A surface that mixes positive and negative charges with small nonpolar patches poses a chemical problem: a binder must cover the patches while compensating the polar groups it strips of water. The target here, an HTH cro/C1-type domain-containing protein, presented such a surface to a nanobody. All structures were modeled, and every effect on binding was a prediction drawn from them rather than a measurement.

Target sequence: MTNKKTTKSTATPKRMKKYRMDKGFTIYTLAERLGVDESSVCNWENGQKYPRRGNLMALEDTLGVSYRELFEDLTPEEMREIDNRRYKREQA

Starting nanobody, numbered sequentially rather than by an antibody scheme: QVQLVESGGGLVQAGGSLRLSCAASGFTISDLYAAWYRQAPGKEREWVAAISSRGSSTKYADSVKGRFTISRDNAKNTVYLQMNSLKPEDTAVYYCYVSDLDDYWGQGTQVTVSA

The two are predicted to dock like this:
Amino acid sequence: MTNKKTTKSTATPKRMKKYRMDKGFTIYTLAERLGVDESSVCNWENGQKYPRRGNLMALEDTLGVSYRELFEDLTPEEMREIDNRRYKREQA
Amino acid sequence: QVQLVESGGGLVQAGGSLRLSCAASGFTISDLYAAWYRQAPGKEREWVAAISSRGSSTKYADSVKGRFTISRDNAKNTVYLQMNSLKPEDTAVYYCYVSDLDDYWGQGTQVTVSA
Repeated sequence: MTNKKTTKSTATPKRMKKYRMDKGFTIYTLAERLGVDESSVCNWENGQKYPRRGNLMALEDTLGVSYRELFEDLTPEEMREIDNRRYKREQA
Repeated sequence: QVQLVESGGGLVQAGGSLRLSCAASGFTISDLYAAWYRQAPGKEREWVAAISSRGSSTKYADSVKGRFTISRDNAKNTVYLQMNSLKPEDTAVYYCYVSDLDDYWGQGTQVTVSA
């Protein structure tokens, strides 16, 4: 059987993004807290890269959530909720 | 309201150049982290370039270093991606990304590089 692999053409954002937003961190303030550059935070939460062990531990401590939770894919419902929160802020 | 609008995409021959623009309205982009991502059909989205918040520090993916330059123009509230020495593998939809508390994505602009 020729398997047509379902190409996941878009990296799925990681739940880390939700937890960062819930804690009120911007990309800048989280990067500053962790002592890393902003692109690292951006790429971790958007599923482009995974943090090395030391940064992973710091991230867990900072967000209060284990790596297993942090790096689950956001569900479509969670992504919709994030978008809805942004939309509501724009309406105010 | 916050809005990002990309422009400057198009068809270009290999070796050519394009300049992409990402104009922000509803907020000042000069203080925020901004990045360009791209996605070719059937491939994962990839990070291409970024410019730091509160500064002009830039970073690039290895595949574009020395060919692409990210910059911003505060007077125009716009982020740019200058793409030189384009290759067919640069063909993709290019997305502008800006982050504060929330993150914001543009709608994308198509870049097609023909051999």

The starting nanobody reached the target with its framework and its three binding loops, CDR1, CDR2 and CDR3. It was the initial working design, meaning the best so far, from which each mutant was made and against which it was judged.

Tyr97Asp, in CDR3, was predicted to bind much more weakly. The tyrosine had rested against the target's Cys42, and the mutant could not be placed reliably on the target. Trading a broad ring for a short carboxylate probably removed nonpolar contact and put a charge where water was scarce.

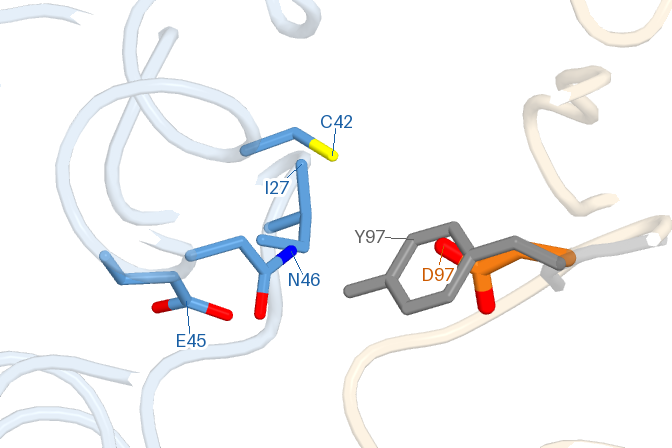
Tyr97Asp laid onto the earlier pose, with the old side chain gray, the new one orange, and target residues Ile27, Cys42, Glu45 and Asn46 blue. In every panel, a dashed line is a polar contact in that particular model; only those that persist from model to model count as bonds in the text.

With Ser53Met, in CDR2, computed binding went down sharply. Methionine kept the contact with the target's Tyr28 and the backbone hydrogen bond to its Glu38, but lost the bond from the serine hydroxyl to that glutamate. Both the missing hydroxyl and the added bulk may have mattered.

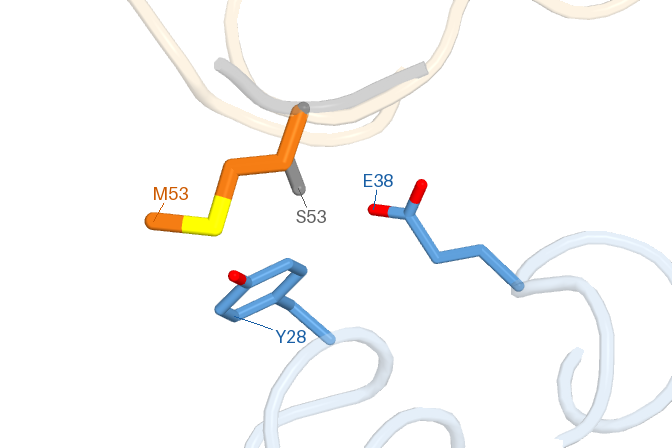
Ser53Met beside target residues Tyr28 and Glu38.

Asp103Leu, in CDR3, had a strongly negative predicted effect. The aspartate had formed a salt bridge with the target's Lys17, while lying near the like charge of its Glu45. Leucine gave no dependable model of the complex, suggesting that the attraction had been worth more than any relief from repulsion.

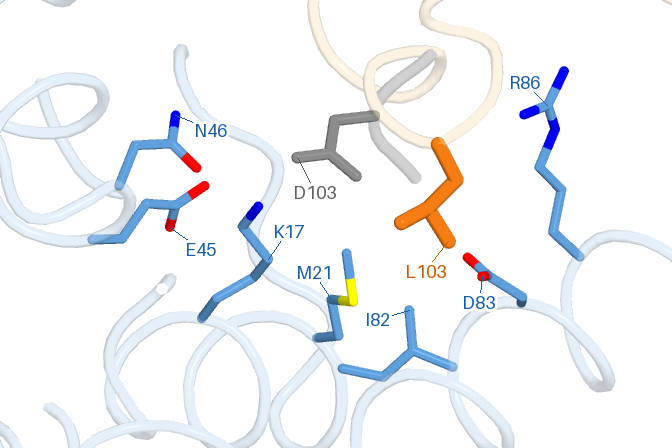
Asp103Leu laid onto the earlier pose, near target residues Lys17, Glu45 and Arg86.

Asp100Phe also sent computed binding far down. This CDR3 aspartate had only grazed the target's Arg20, Thr26 and Ile27, yet the mutant's placement was uncertain. Such light contacts did not explain the loss, though a large ring may have lacked room or altered the loop.

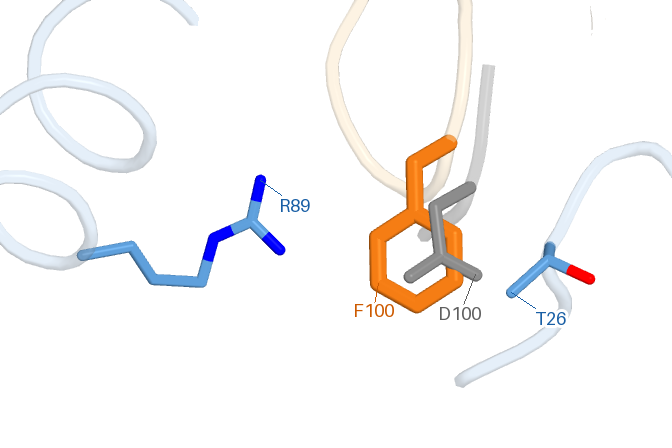
Asp100Phe with target residues Thr26 and Arg89.

The Ser53Thr mutant was predicted to bind more weakly. Threonine preserved the packing against the target's Tyr28 and the backbone and side-chain hydrogen bonds to its Glu38, so the contacts offered no explanation. Taken with the larger loss for methionine, this suggested a preference for both a hydroxyl and small size.

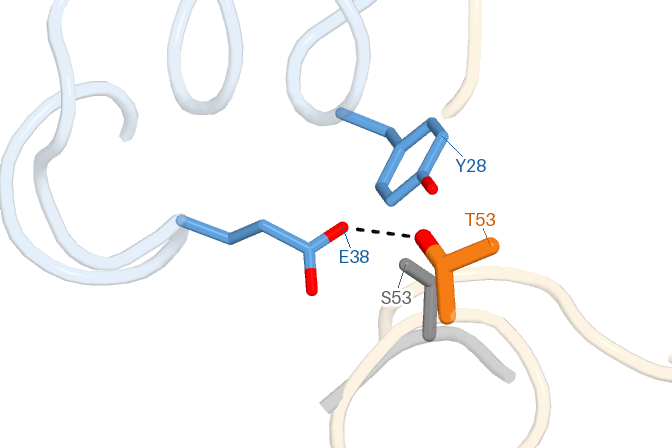
Ser53Thr beside target residues Tyr28 and Glu38.

For Leu101Asp, in CDR3, the predicted effect was large and negative. Leucine had covered the target's Met21 and Gly24 while its backbone hydrogen-bonded to Arg20. No convincing arrangement emerged with aspartate, whose charge was probably a poor match for this nonpolar patch.

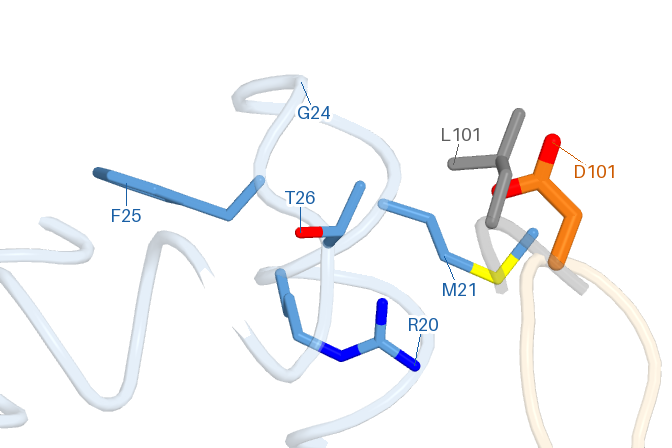
Leu101Asp with target residues Arg20, Met21 and Gly24.

Combining Ser53Lys, Tyr97Trp and Asp103Glu lowered computed binding greatly. The original residues had engaged the target's Tyr28, Glu38, Cys42 and Lys17, whereas the mutant had no trustworthy bound structure. Each side chain grew, so crowding was plausible, but no single mutation could be blamed.

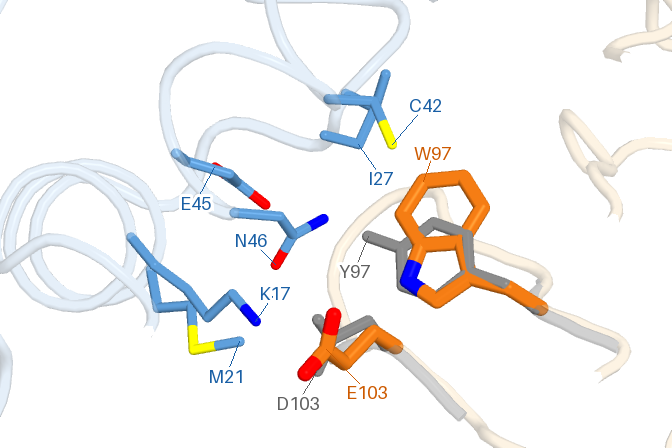
Asp103Glu and Tyr97Trp laid onto the earlier pose, near target residues Lys17, Ile27, Cys42 and Glu45.

Tyr97His was predicted to bind far more weakly. Tyrosine's contact with the target's Cys42 gave way to an ill-defined complex. Aromaticity alone was apparently insufficient, perhaps because histidine's ring is smaller and more polar.

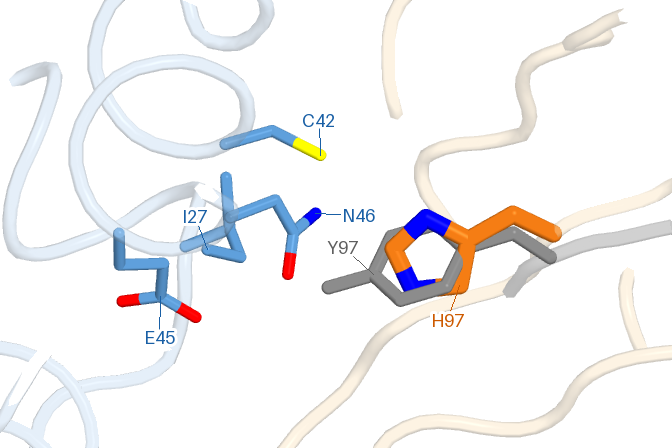
Tyr97His among target residues Ile27, Cys42, Glu45 and Asn46.

Computed binding went down with Asp102Gln, in CDR3. Glutamine still leaned on the target's Arg86 but lost aspartate's salt bridge to Arg89. The binder's Asp103 gained a bridge to Arg86, which seemingly fell short of compensating.

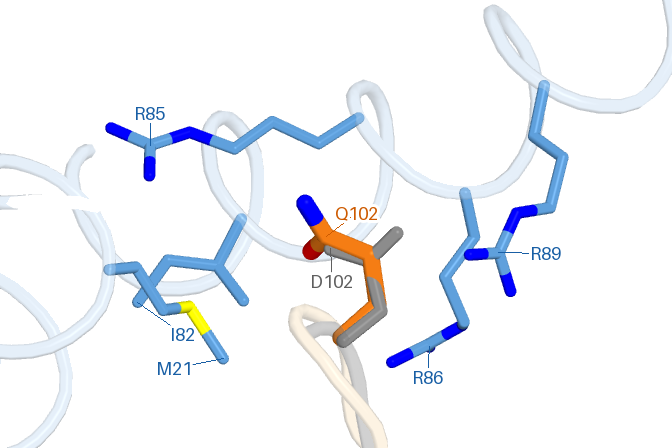
Asp102Gln near target residues Arg85, Arg86 and Arg89.

Tyr97Val had a negative predicted effect. Valine scarcely reached the target's Cys42, and the binder's Tyr33 lost its hydrogen bond to target Ser39, although binder Asp102 gained contacts with target Lys17 and Met21. The loss was milder than with aspartate or histidine, suggesting that position 97 needed nonpolar surface as well as reach.

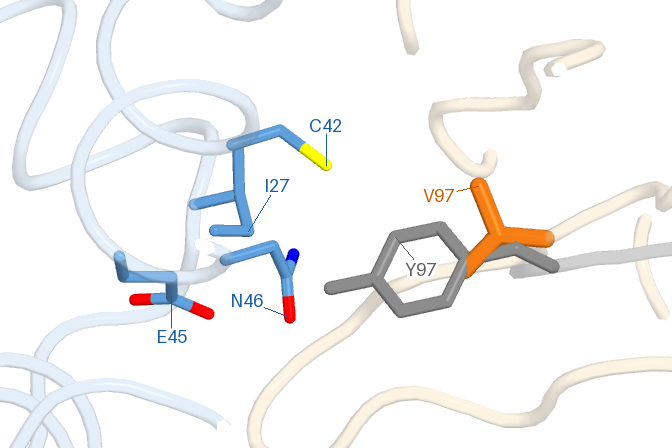
Tyr97Val among target residues Ile27, Cys42, Glu45 and Asn46.

With Tyr33Ser, in CDR1, the nanobody was predicted to bind much more weakly. Tyrosine had spread across the target's Glu38, Ser39 and Cys42 and hydrogen-bonded to Ser39. Serine left the binding mode unresolved, probably because it retained a hydroxyl without the ring that filled the space.

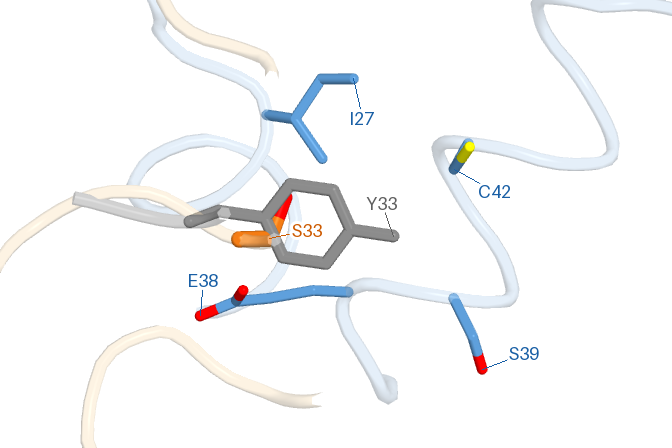
Tyr33Ser facing target residues Glu38, Ser39 and Cys42.

Together, Tyr33Leu, Ser52Trp and Asp103Gly drove computed binding steeply down. They removed the ring lying on the target's Glu38, Ser39 and Cys42, enlarged a CDR2 residue that had just brushed Glu38, and deleted the charge paired with Lys17. No reliable complex resulted, and the individual costs could not be separated.

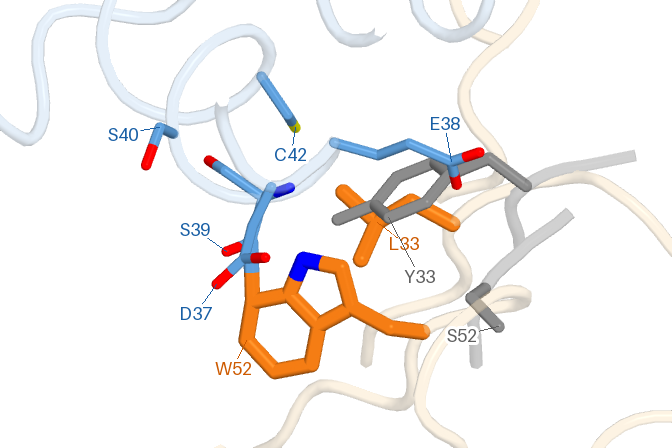
Tyr33Leu and Ser52Trp with target residues Asp37, Glu38, Ser39 and Cys42.

The predicted effect of Ser30Glu, Ser52Thr and Ser53Thr was strongly negative. Position 30, in CDR1, made no lasting target contact before or after, and the threonines reproduced the serines' contacts around the target's Tyr28 and Glu38. The binder's Leu101 slipped off target Met21, but the contacts hardly accounted for so large a drop. Ser53Thr alone had cost less, implying that its companions contributed.

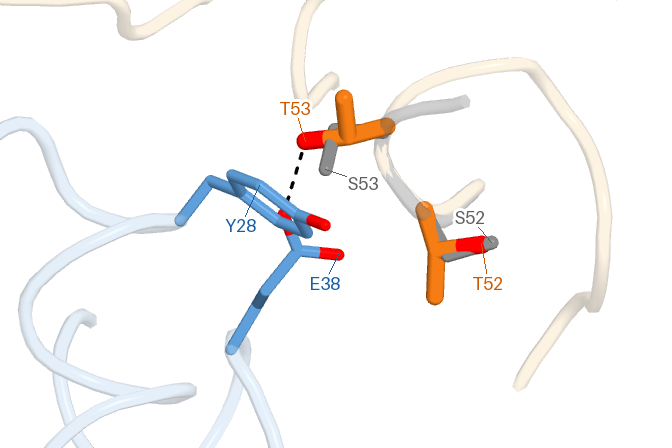
Ser53Thr and Ser52Thr beside target residues Tyr28 and Glu38.

Leu101Tyr was predicted to bind more tightly and became the working design. Tyrosine retained leucine's contacts with the target's Arg20, Met21 and Gly24, added a hydrogen bond to the Met21 backbone and reached Arg89. Elsewhere, binder Asp100 settled against target Thr26, while binder Tyr37 and Ser99 eased away from target Cys42 and Ile27, respectively. A ring probably covered more of the patch where aspartate had fared poorly.

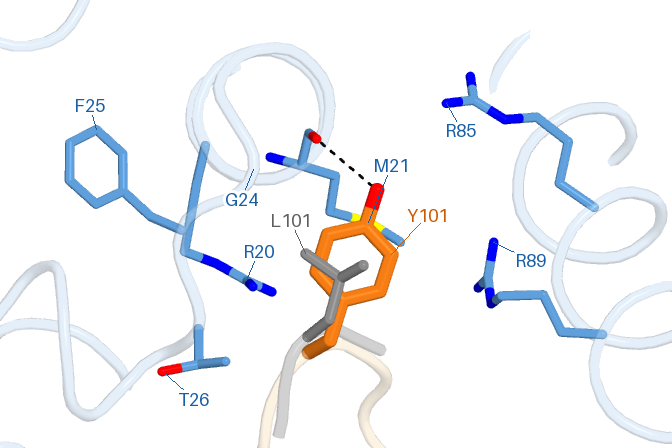
Leu101Tyr with target residues Arg20, Met21, Gly24 and Arg89.

With Ser99Gly, Tyr101Phe and Asp102Leu, all in CDR3, computed binding went up, and the set was carried forward. Glycine kept a glancing contact with the target's Ile27 but not Cys42. Phenylalanine held on to Arg20, Met21 and Gly24, giving up the hydrogen bond to Met21 and the Arg89 contact. Leucine exchanged the Arg89 salt bridge for packing along Arg85, Arg86 and Arg89, a reminder that arginines offer hydrocarbon surface as well as charge.

Nearby, binder Tyr97 gained contact with target Ile27, and binder Asp103 nestled against target Lys17 and bridged to Arg86. The binder lost hydrogen bonds from Tyr33 to target Ser39 and from Tyr104 to target Glu90, along with its Trp47 packing against Ser39. The improvement could be credited only to the combination.

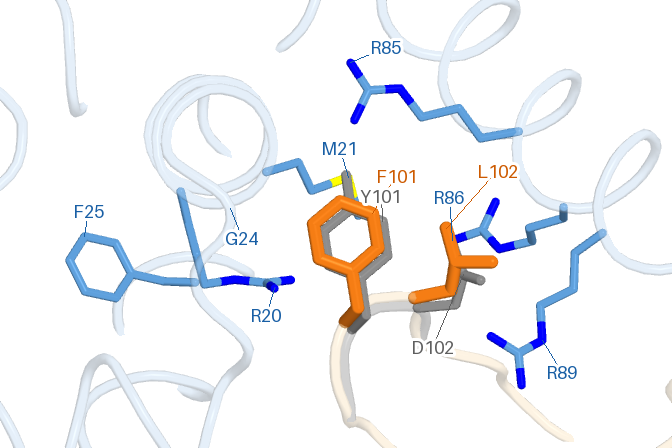
Tyr101Phe and Asp102Leu with target residues Met21, Gly24, Arg85, Arg86 and Arg89.

The mutant carrying Gly99Tyr, Leu102Phe and Asp103Ser was predicted to bind far more weakly. It sat differently on the target: binder Tyr99 met Ile27, Cys42 and Glu45, binder Phe102 left the arginines for Lys8 and Pro13, and binder Ser103 hydrogen-bonded to Ser9 and Asn46. These contacts apparently could not replace the former arrangement, including the salt bridges to target Lys17 and Arg86.

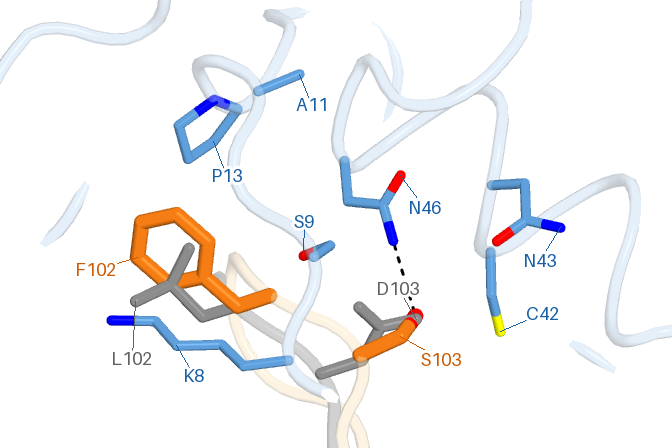
Asp103Ser and Leu102Phe, with the old binder laid onto the new pose, near target residues Lys8, Ser9, Pro13 and Asn46.

Leu32Ala, in CDR1, had a positive predicted effect and joined the working design. Neither side chain made steady contact with the target. However, the binder's framework gained hydrogen bonds from Arg45 to target Gln48 and packing from Trp105 onto target Asn46, while its Val2 left target Glu90. The benefit was presumably indirect, perhaps a small change in how the nanobody sat.

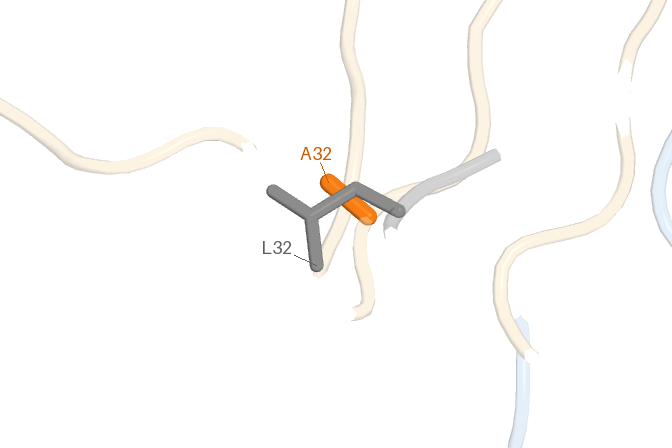
Leu32Ala, with no target residue close enough to be drawn.

Gly99Phe brought computed binding down sharply. Glycine had only skimmed the target's Ile27, and phenylalanine yielded no credible bound arrangement. As the earlier mutant containing Tyr99 had hinted, there was probably too little room here for a ring.

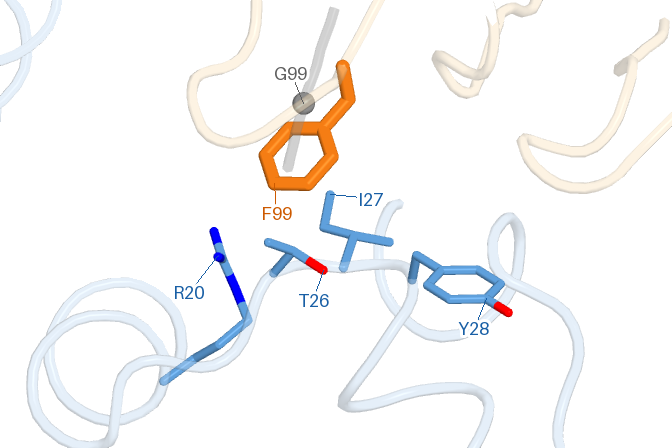
Gly99Phe near target residues Arg20, Thr26, Ile27 and Tyr28.

Arg54Leu, in CDR2, left computed binding essentially unchanged and was not kept. Leucine lay against the target's Tyr28 as arginine had, suggesting that this contact did not depend on charge.

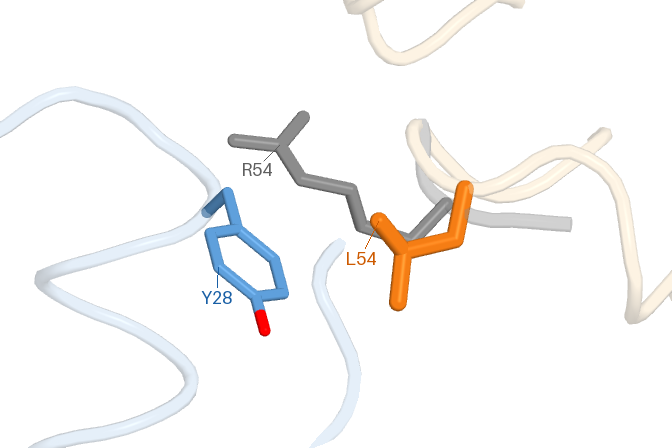
Arg54Leu beside target residue Tyr28.

The best design overall carried Leu32Ala, Ser99Gly, Leu101Phe and Asp102Leu. It was predicted to bind much more tightly than the starting nanobody, and its interface was modeled with confidence.

Final sequence: QVQLVESGGGLVQAGGSLRLSCAASGFTISDAYAAWYRQAPGKEREWVAAISSRGSSTKYADSVKGRFTISRDNAKNTVYLQMNSLKPEDTAVYYCYVGDFLDYWGQGTQVTVSA

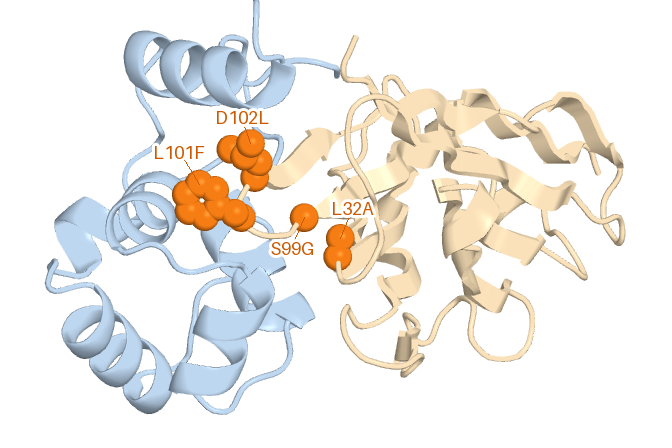
The whole final complex, with the target pale blue, the binder pale orange and the side chains that differ from the start as orange spheres.

The predictions favored an interface carried largely by CDR3: an aromatic residue at binder position 101 over the target's Met21 and Gly24, aspartate at 103 paired with its Lys17 and Arg86, and tyrosine at 97 against its Ile27 and Cys42. Leucine at 102, along the target's arginines, and glycine at 99 were favored as part of a set. In the other loops, the models preferred tyrosine at 33 across target Glu38, Ser39 and Cys42, serine at 53 bonded to Glu38, and alanine over leucine at 32, while 54 accepted arginine or leucine. They argued against aspartate at 97 or 101, smaller side chains at 33 or 97, removing the charge at 103, enlarging 53, and placing rings at 99 or 100, where light contact had been no guarantee of spare room.